# Fitting an antibody to a putative Se/S carrier domain

How does an antibody grip a patch where greasy side chains lie among lysines and arginines? It has to cover the nonpolar surface without leaving nearby charges stripped of water and short of partners. That is the problem posed by this target, a putative Se/S carrier protein-like domain-containing protein from Syntrophomonadaceae.

Target sequence: MDKSLFRTNDYCLFTFGSTSHALKAEAHLKRIGANFITIPTLREISASCGLSIKMYCDNREAYYCSIKENNILVDGVYHVTKRGNKLELQKIEGK

Starting antibody Fv: VH: EVQLVESGGGLVQPGRSLRLSCAASGFTFDDYTMHWVRQAPGKGLEWVSGILYDGSQKGYADSVKGRFTISRDNAKNSLYLQMNSLRAEDTALYYCAKDGWTYFDDTWGFDVWGQGTMVTVSS VL: DIQMTQSPSSVSASVGDRVTITCRATQGIRAFLAWYQQKPGKAPKLLIYAADFLQSGVPSRFSGSGSGTDFTLTISSLQPEDFATYYCQQFSVITSTFGGGTKVEIK

Predicted structure:
């Protein structure tokens, strides 16, 4: 895992509708050696599950497809940019 | 100054209940996940319970599940631990601890601790 | 639950020694591992987070390493103020487990 991911100011998130799907996604991404971390869901995101997966945005399509192929439901995909103490969130409308 | 102050400890008999409080100041309390950690006299640290920044999810050590309930009141900057059916092995100094992570603070660890409040469970 | 086994339980050392403390998880953990120092009568102090990031204000003689199941805290040259008990901790978002601790004592 690349440690720079802990402190990046530009990243992508998967959110989940349930803890079960979030945990399945985590286990799957760990199994395939993905570069990700699990974080608390940002307060600015309205989601049912308090767990989200943080990754570099360049990886989001590959990870999304891999998760979907394993019958794991992603509730939302977000691009996050951190500017000082402010976050800019953009929901990505890709399916 | 960032500060956590625990209170509510004391001497209680087995089977009784006690409620601990932790008053937070000097930071935006509802940005952070909060935890209780205990330390029996002469022993190591034992994580007891945690609660997400908005209170939406809670975790418990197996040793306290079903007996302890964590809660928070973000309007009062306060964290609580309701301890029911107390046992002698619950005797410990109970710390309130702040998880350092939020969206603008990447400190993945308990970066602020209180002084602890002592709970003694004995006949 | 993930169990954390910390070794040794104690070590006798002299000022200037290199001290190595290990922590083993029963299951692979990502880099969500922290190290703490605790002196008698005091609350724990965070030293290292995410296995190898040094907390602000912690001397550079402290370092962390490891991934998966095996993690190490190293004190490169022990100082008089470093005699204390050290704990590892793994955690996820709202759950956590501490190791049993390692007491570093004057030889």
């Amino acid at each position: 895992m690349d440690k720079s991911l802990f402190r990046t100011n530009d990243y992508c998130l998967f959110t989940f509708g349930s803890t079960s799907h979030a945990l399945k996604a985590e286990a799957h991404l760990k199994r395939i050696g993905a570069n990700f971390i699990t974080i608390p869901t940002l307060r600015e995101i309205s989601a049912s599950c308090g767990l989200s997966i943080k990754m570099y945005c360049d990886n989001r399509e590959a990870y999304y497809c891999s998760i979907k192929e394993n019958n794991i439901l992603v509730d939302g995909v977000y691009h996050v940019t951190k500017r000082g103490n402010k976050l800019e969130l953009q929901k990505i409308e890709g399916k | 100054e960032v500060q956590l102050v625990e209170s509510g400890g004391g001497l209680v008999q087995p089977g009784r209940s006690l409620r601990l409080s932790c008053a937070a100041s000097g930071f935006t309390f509802d940005d952070y996940t909060m935890h209780w950690v205990r330390q029996a006299p002469g022993k190591g640290l034992e994580w007891v319970s945690g609660i997400l920044y908005d209170g939406s999810q809670k975790g418990y050590a197996d040793s306290v599940k079903g007996r302890f309930t964590i809660s928070r009141d973000n309007a009062k900057n306060s964290l609580y631990l309701q301890m029911n059916s107390l046992r002698a092995e619950d005797t410990a100094l109970y710390y309130c601890a702040k998880d350092g992570w939020t969206y603008f603070d990447d400190t993945w660890g308990f970066d602020v601790w209180g002084q602890g409040t002592m709970v003694t469970v004995s006949s | 639950d993930i169990q954390m086994t910390q070794s040794p339980s104690s070590v006798s050392a002299s000022v200037g020694d290199r001290v190595t403390i290990t922590c083993r998880a029963t299951q692979g953990i990502r880099a969500f591992l922290a190290w703490y120092q605790q002196k008698p009568g005091k609350a724990p102090k965070l030293l290292i987070y995410a296995a190898d990031f040094l907390q602000s204000g912690v001397p550079s003689r402290f370092s962390g390493s490891g991934s998966g199941t095996d993690f190490t805290l190293t004190i490169s040259s022990l100082q008089p103020e470093d005699f204390a008990t050290y704990y590892c901790q793994q955690f996820s978002v709202i759950t956590s487990t501490f190791g049993g601790g390692t007491k570093v004592e004057i030889k």

Nothing here is measured in a lab: the structures are predicted, and each effect is called from the model's assessment of the interface. Numbering runs sequentially along each chain, not by an antibody scheme. Antibody residues are marked VH or VL, and unmarked residues are the target's. Each mutant is made from, and compared with, the best design so far, called the working design.

## VH Tyr53→Asn and VL Ile29→Val

Q: What happens when side chains in CDR-H2 and CDR-L1 both shrink?

A: The mutant is less likely to bind, by the model, and is set aside. VH Tyr53 lies against Pro40 and Arg43 and hydrogen-bonds to the Thr41 backbone, while VL Ile29 has no consistent contact. The lost ring is the likelier culprit, but the model cannot place this mutant reliably, so new contacts cannot be read.

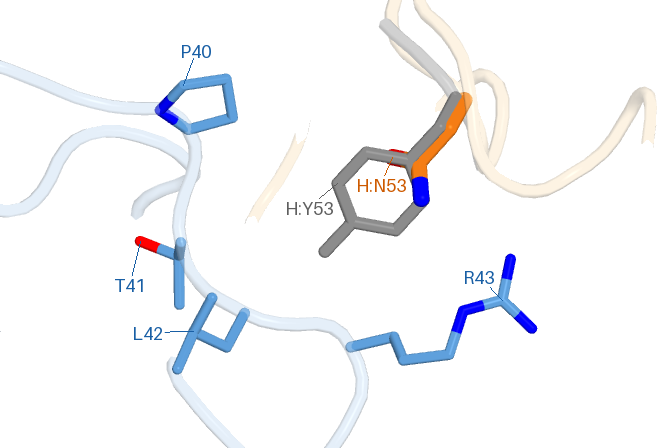
VH Tyr53→Asn overlaid on the earlier pose near Pro40, Thr41 and Arg43, with the old side chain gray, the new one orange and target residues blue. In every panel, a dashed line is a polar contact in that particular model; the text goes by what most predictions agree on, which may be fewer bonds.

## VH Gln57→Ile and VL Phe32→Leu

Q: How do aliphatic replacements fare in CDR-H2 and CDR-L1?

A: They are predicted to improve binding, and both enter the working design. VH Gln57 only grazes Thr19, Cys49 and Gly50, whereas isoleucine settles against Gly50 and Leu51. VL Leu32 keeps the old ring's contact with Phe6 but gives up Ile37. Better nonpolar cover of Leu51 is a plausible reason, though neither change is tested alone.

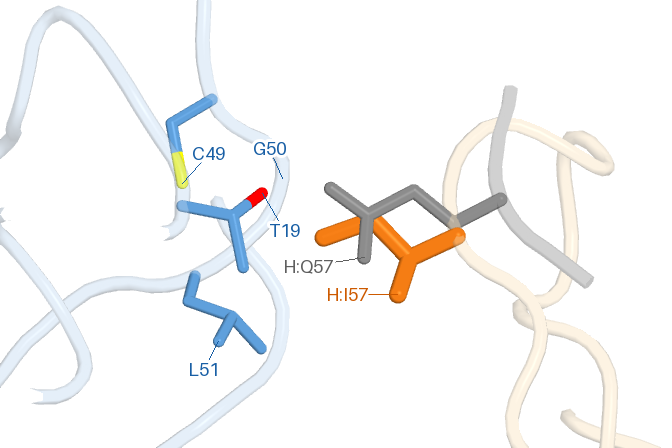
VH Gln57→Ile beside Thr19, Cys49, Gly50 and Leu51.

## VH Tyr103→Lys and VL Leu32→Val

Q: What comes of a positive charge in CDR-H3 and a shorter side chain in CDR-L1?

A: Predicted binding is about the same, so neither is kept. VH Tyr103 rests on Leu42 and Leu87. Lysine retains Leu87 and forms a salt bridge with Glu44 but leaves Leu42, perhaps an even trade. VL Val32 still reaches Phe6.

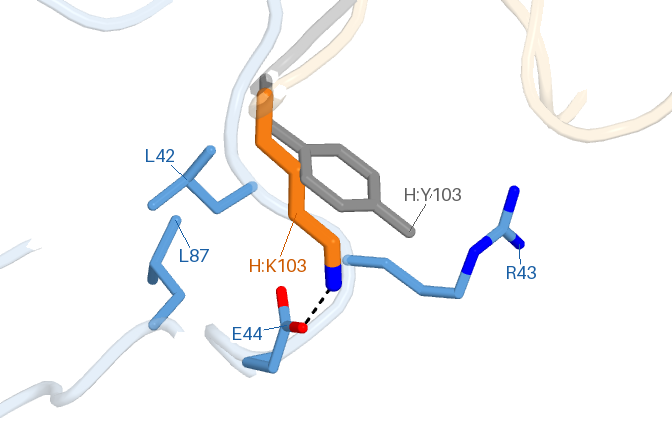
VH Tyr103→Lys among Leu42, Arg43, Glu44 and Leu87.

## VH Trp101→Asn and VH Phe104→Leu

Q: What if CDR-H3 gives up these aromatic rings?

A: The model finds binding about as likely as before, and the working design stands. VH Trp101 covers Ile39 and Pro40, which asparagine merely brushes. VH Leu104 loses the ring's packing against Lys82 and Asn85 but makes a backbone hydrogen bond to Lys82. New contacts elsewhere, including VH Tyr103 with Arg43, may compensate.

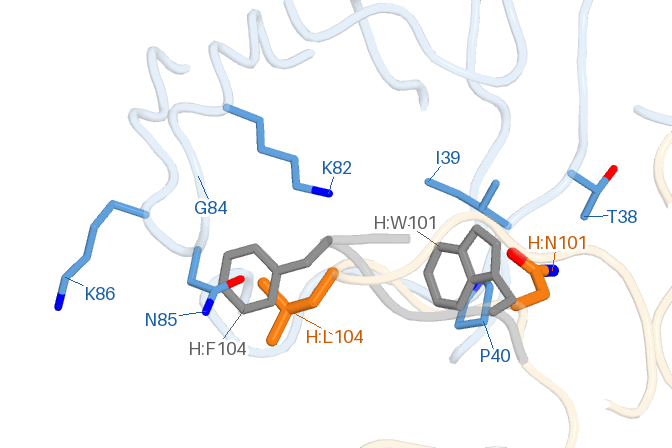
VH Trp101→Asn and VH Phe104→Leu with Ile39, Pro40, Lys82 and Asn85.

## VH Leu52→Glu and VL Asp52→Asn

Q: Suppose CDR-H2 gains an acid while CDR-L2 loses one?

A: The pair is predicted to impair binding severely and is dropped. VH Leu52 sits on Pro40 and Gly50, where a carboxylate would find no countercharge. VL Asp52 forms a salt bridge with Lys3, which neutral asparagine cannot. Either could matter, and the mutant has no dependable pose to tell them apart.

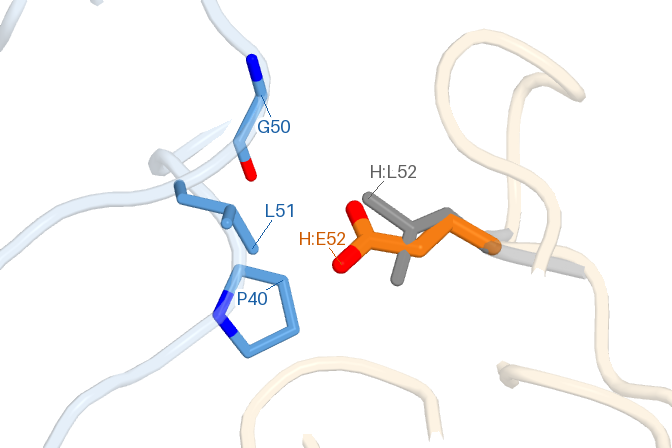
VH Leu52→Glu overlaid on the earlier pose near Pro40, Gly50 and Leu51.

## VH Tyr103→Arg

Q: What does arginine do at this CDR-H3 position?

A: It is predicted to boost binding and joins the working design. VH Arg103 trades the tyrosine's Leu42 contact for packing along Arg43 and Glu44, keeps Leu87, and forms a salt bridge with Glu44. Lysine made that bridge too, without a gain in its paired mutant. Arginine's broad, flat guanidinium may add enough packing to outweigh the like charge of Arg43 nearby.

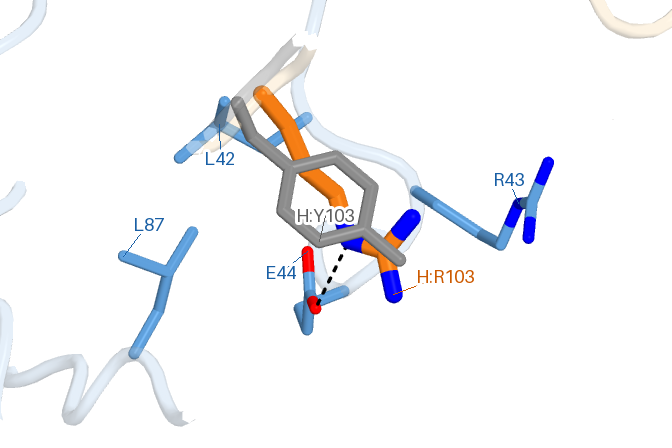
VH Tyr103→Arg among Leu42, Arg43, Glu44 and Leu87.

## VH Trp108→Phe and VL Arg30→Lys

Q: What follows from conservative swaps in CDR-H3 and CDR-L1?

A: The model makes this mutant far less likely to bind, so both are discarded. VH Trp108 spans Phe6, Ile39 and Pro40, but phenylalanine reaches only Phe6. VL Lys30 retains Met1 and a hydrogen bond to the Phe36 backbone, yet loses arginine's packing on Phe36 and its bond to the Ala34 backbone. Both substitutes cover less, and either may be responsible.

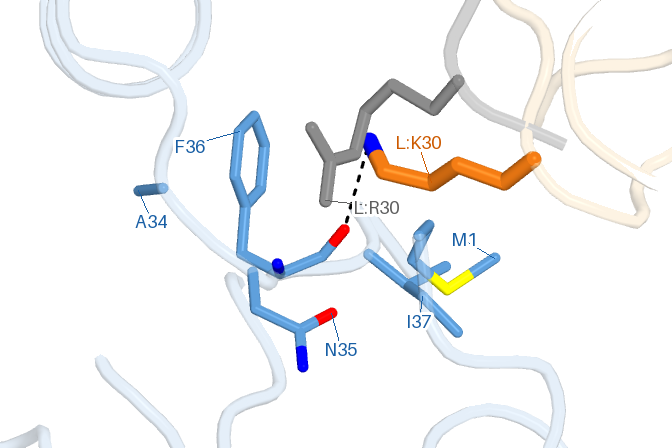
VL Arg30→Lys near Met1, Ala34, Asn35 and Phe36.

## VL Phe53→Ile

Q: How does a branched side chain compare with this CDR-L2 ring?

A: Predicted binding hardly moves, and phenylalanine stays. The ring touches Lys3, Phe6 and Arg7, while isoleucine touches only Arg7. The lost contacts may be worth little, or may be offset as CDR-H3 readjusts and VH Asp106 switches its salt bridge from Lys54 to Lys82.

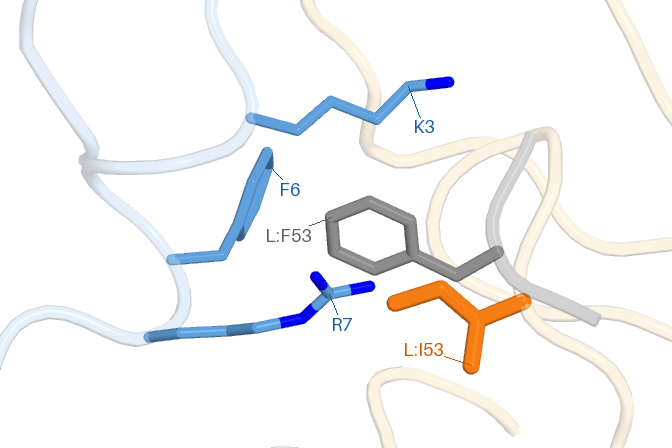
VL Phe53→Ile beside Lys3, Phe6 and Arg7.

## VH Ile57→Tyr and VL Ala31→Asp

Q: What about a ring in CDR-H2 together with an acid in CDR-L1?

A: By the model, this mutant is more likely to bind, and it becomes the working design. VH Tyr57 keeps Leu51 and exchanges Gly50 for Thr19. VL Asp31 loses alanine's contacts with Lys3 and Phe6 and finds no lasting partner. Elsewhere, VH Trp108 gains a hydrogen bond to the Phe6 backbone and VH Arg103 reaches Leu42. The gain could come from the ring's longer reach or from this resettling.

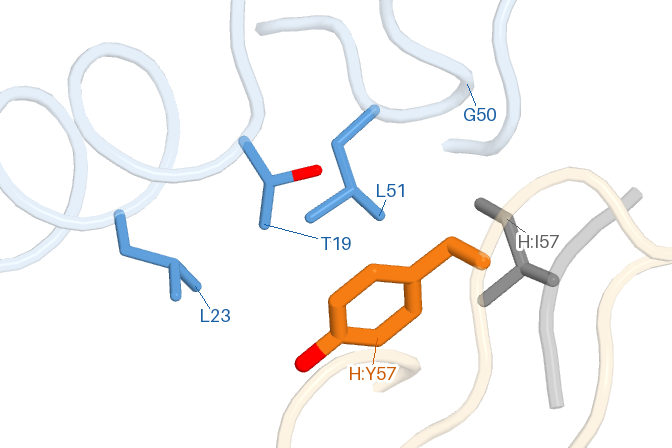
VH Ile57→Tyr with Thr19, Leu23, Gly50 and Leu51.

## VH Asp106→Gly

Q: What happens when this CDR-H3 side chain is removed?

A: Predicted binding diminishes sharply, so aspartate stays. VH Asp106 lies against Arg7 and forms a salt bridge with Lys82, whereas glycine just skims Phe6. The antibody shifts, and VH Tyr53 loses Arg43. The acid probably helps fix the pose, although glycine may also loosen the loop.

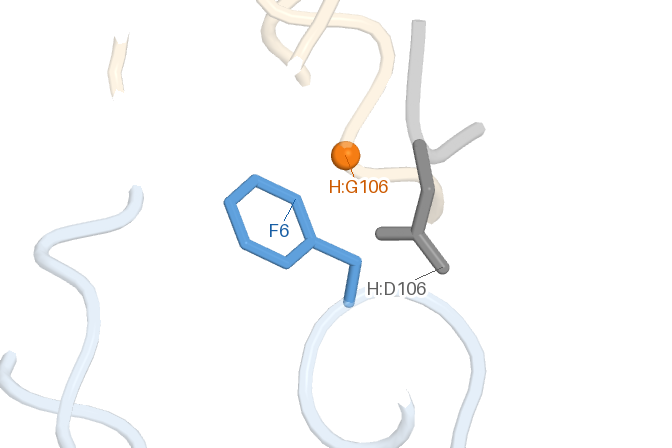
VH Asp106→Gly near Phe6, with the old antibody overlaid on the new pose.

## VL Phe53→Tyr

Q: What does an added hydroxyl do in CDR-L2?

A: It leaves predicted binding essentially unchanged and is not adopted. In the current working design VL Phe53 touches only Arg7, and tyrosine does the same. Taken with isoleucine, this suggests a position that accepts various bulky side chains.

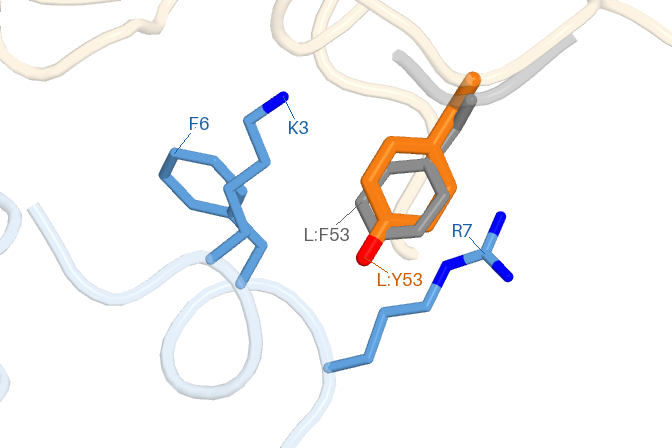
VL Phe53→Tyr beside Lys3, Phe6 and Arg7.

## VH Asp106→Lys

Q: And if the charge at this CDR-H3 position is reversed?

A: The change is predicted to impair binding greatly and is rejected. Where aspartate meets Arg7 and Lys82, lysine holds no stable contact. The pose moves, taking VH Leu52 off Pro40 and VH Tyr53 off Arg43. Repulsion may contribute, but glycine's result suggests that losing the acid is enough.

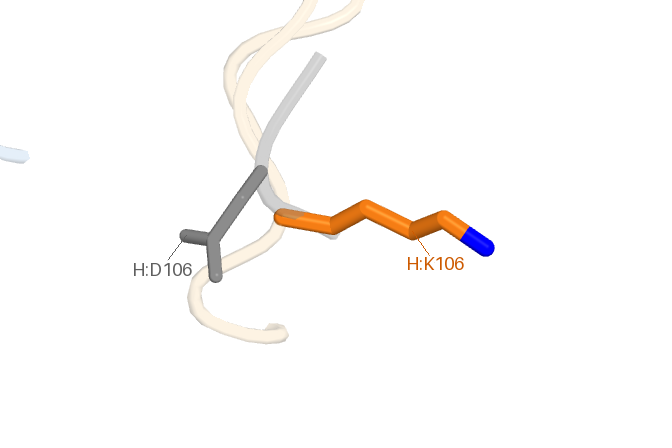
VH Asp106→Lys with the old antibody overlaid on the new pose, and no target residue near enough to draw.

## VH Tyr53→His

Q: How does a smaller, more polar ring behave in CDR-H2?

A: It is predicted to diminish binding, and tyrosine remains. VH Tyr53 packs against Pro40 and Arg43 and hydrogen-bonds to the backbones of Thr41 and Arg43. Histidine makes only glancing contact with Thr41 and Arg43, and VH Trp108 also loses Phe6. Tyrosine's length and hydroxyl seem to matter, which fits the earlier asparagine mutant.

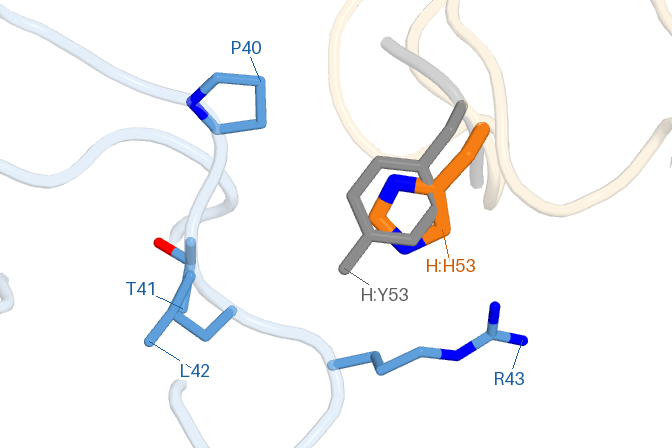
VH Tyr53→His near Pro40, Thr41, Leu42 and Arg43.

## VH Asp30→Glu and VH Trp108→Arg

Q: What results from a longer acid in CDR-H1 and a base in CDR-H3?

A: Binding becomes far less likely, by the model, and neither is kept. VH Glu30 replaces a backbone hydrogen bond to Arg43 with a salt bridge. VH Arg108 abandons tryptophan's hold on Phe6, Ile37 and Ile39, and the pose shifts. A charge ill suited to that greasy patch is the more plausible cause, though it is not isolated.

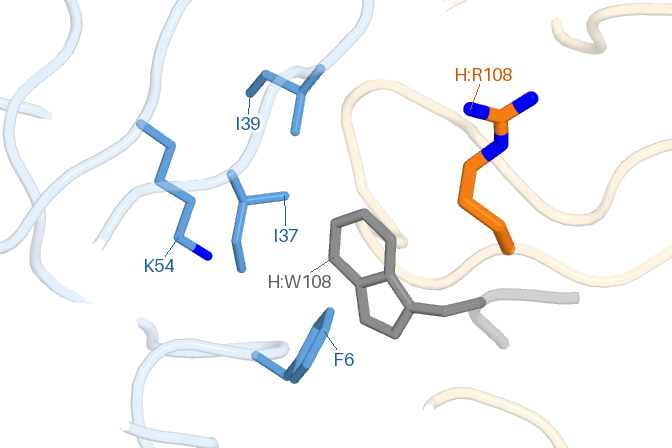
VH Trp108→Arg with Phe6, Ile37, Ile39 and Lys54.

## VH Trp101→Met and VL Arg30→Ser

Q: How do smaller side chains fare at these CDR-H3 and CDR-L1 positions?

A: They are predicted to impair binding heavily and are left behind. VH Met101 preserves the packing on Ile39 and Pro40, and VL Ser30 hydrogen-bonds to Asn35, which arginine leans on. VH Trp108 loses its bond to the Phe6 backbone, but the contacts hardly explain so large a drop. Since an earlier mutant tolerated asparagine at VH 101, suspicion falls tentatively on losing VL Arg30.

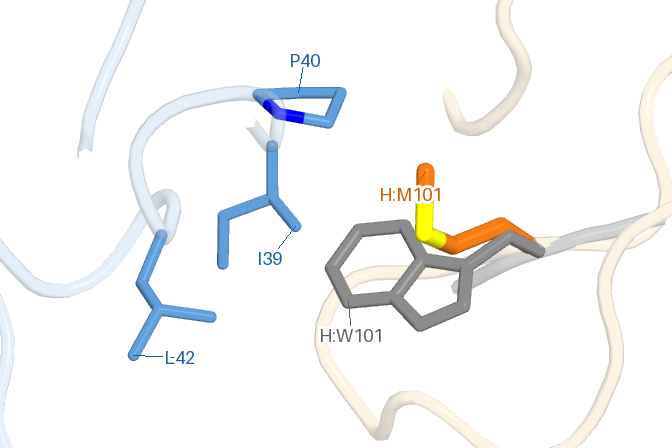
VH Trp101→Met beside Ile39, Pro40 and Leu42.

## VH Asp106→Phe

Q: What if an aromatic ring replaces this CDR-H3 acid?

A: The model expects binding to diminish steeply, so the working design is unchanged. Phenylalanine gives up Arg7 and Lys82 for Phe6, Ile37 and Ile39. The antibody moves, separating VH Leu52 from Pro40 and VH Arg103 from Glu44. New nonpolar packing apparently cannot replace the acid's anchoring.

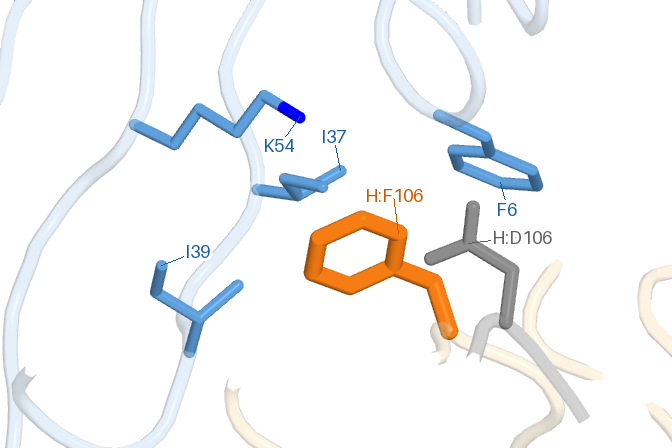
VH Asp106→Phe near Phe6, Ile37, Ile39 and Lys54, with the old antibody overlaid on the new pose.

## VH Trp108→Met and VL Asp31→Tyr

Q: What happens when CDR-H3 loses a ring and CDR-L1 gains one?

A: This mutant is much less likely to bind, by the model, and is not carried forward. VH Met108 touches Phe6 but loses tryptophan's backbone hydrogen bond there, along with Ile37 and Ile39. VL Tyr31 reaches Met1, Lys3 and Phe6, unlike aspartate, while VL Leu32 comes off Phe6. Either the missing indole or crowding by tyrosine could be to blame.

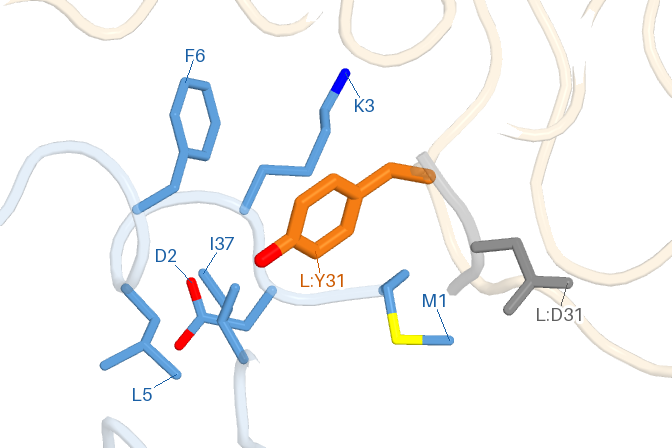
VL Asp31→Tyr near Met1, Lys3 and Phe6, with the old antibody overlaid on the new pose.

## The final design and what the target wants

The best design overall carries VH Gln57→Tyr, VH Tyr103→Arg, VL Ala31→Asp and VL Phe32→Leu. By the model, it is far more likely to bind than the starting antibody, and its interface is predicted with confidence.

Final antibody Fv: VH: EVQLVESGGGLVQPGRSLRLSCAASGFTFDDYTMHWVRQAPGKGLEWVSGILYDGSYKGYADSVKGRFTISRDNAKNSLYLQMNSLRAEDTALYYCAKDGWTRFDDTWGFDVWGQGTMVTVSS VL: DIQMTQSPSSVSASVGDRVTITCRATQGIRDLLAWYQQKPGKAPKLLIYAADFLQSGVPSRFSGSGSGTDFTLTISSLQPEDFATYYCQQFSVITSTFGGGTKVEIK

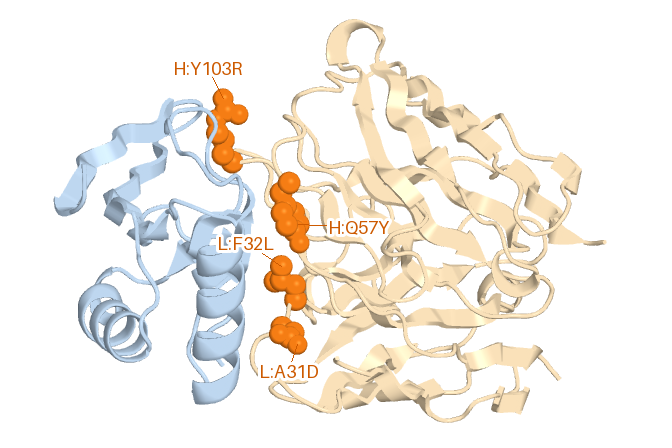
The final complex, with the target pale blue, the antibody pale orange and side chains that differ from the start as orange spheres.

The predictions favor an acid at VH 106 facing Lys82 and Arg7, tyrosine at VH 53 against Pro40 and the Thr41 and Arg43 backbones, and arginine at VH 103 reaching Glu44. Single changes support each of these.

Paired changes point less firmly to tryptophan at VH 108 over Phe6, Ile37 and Ile39, leucine at VH 52 on Pro40, a large side chain such as tyrosine at VH 57 beside Leu51, and arginine at VL 30. VL 53 is permissive, and VL 32, VH 101 and VH 104 appear to allow some latitude.

The predictions argue against removing the acid at VH 106, shrinking the rings at VH 53 and VH 108, and putting charges against the nonpolar patches. They favor broad cover of the greasy surface, with charged side chains placed where an opposite charge can meet them.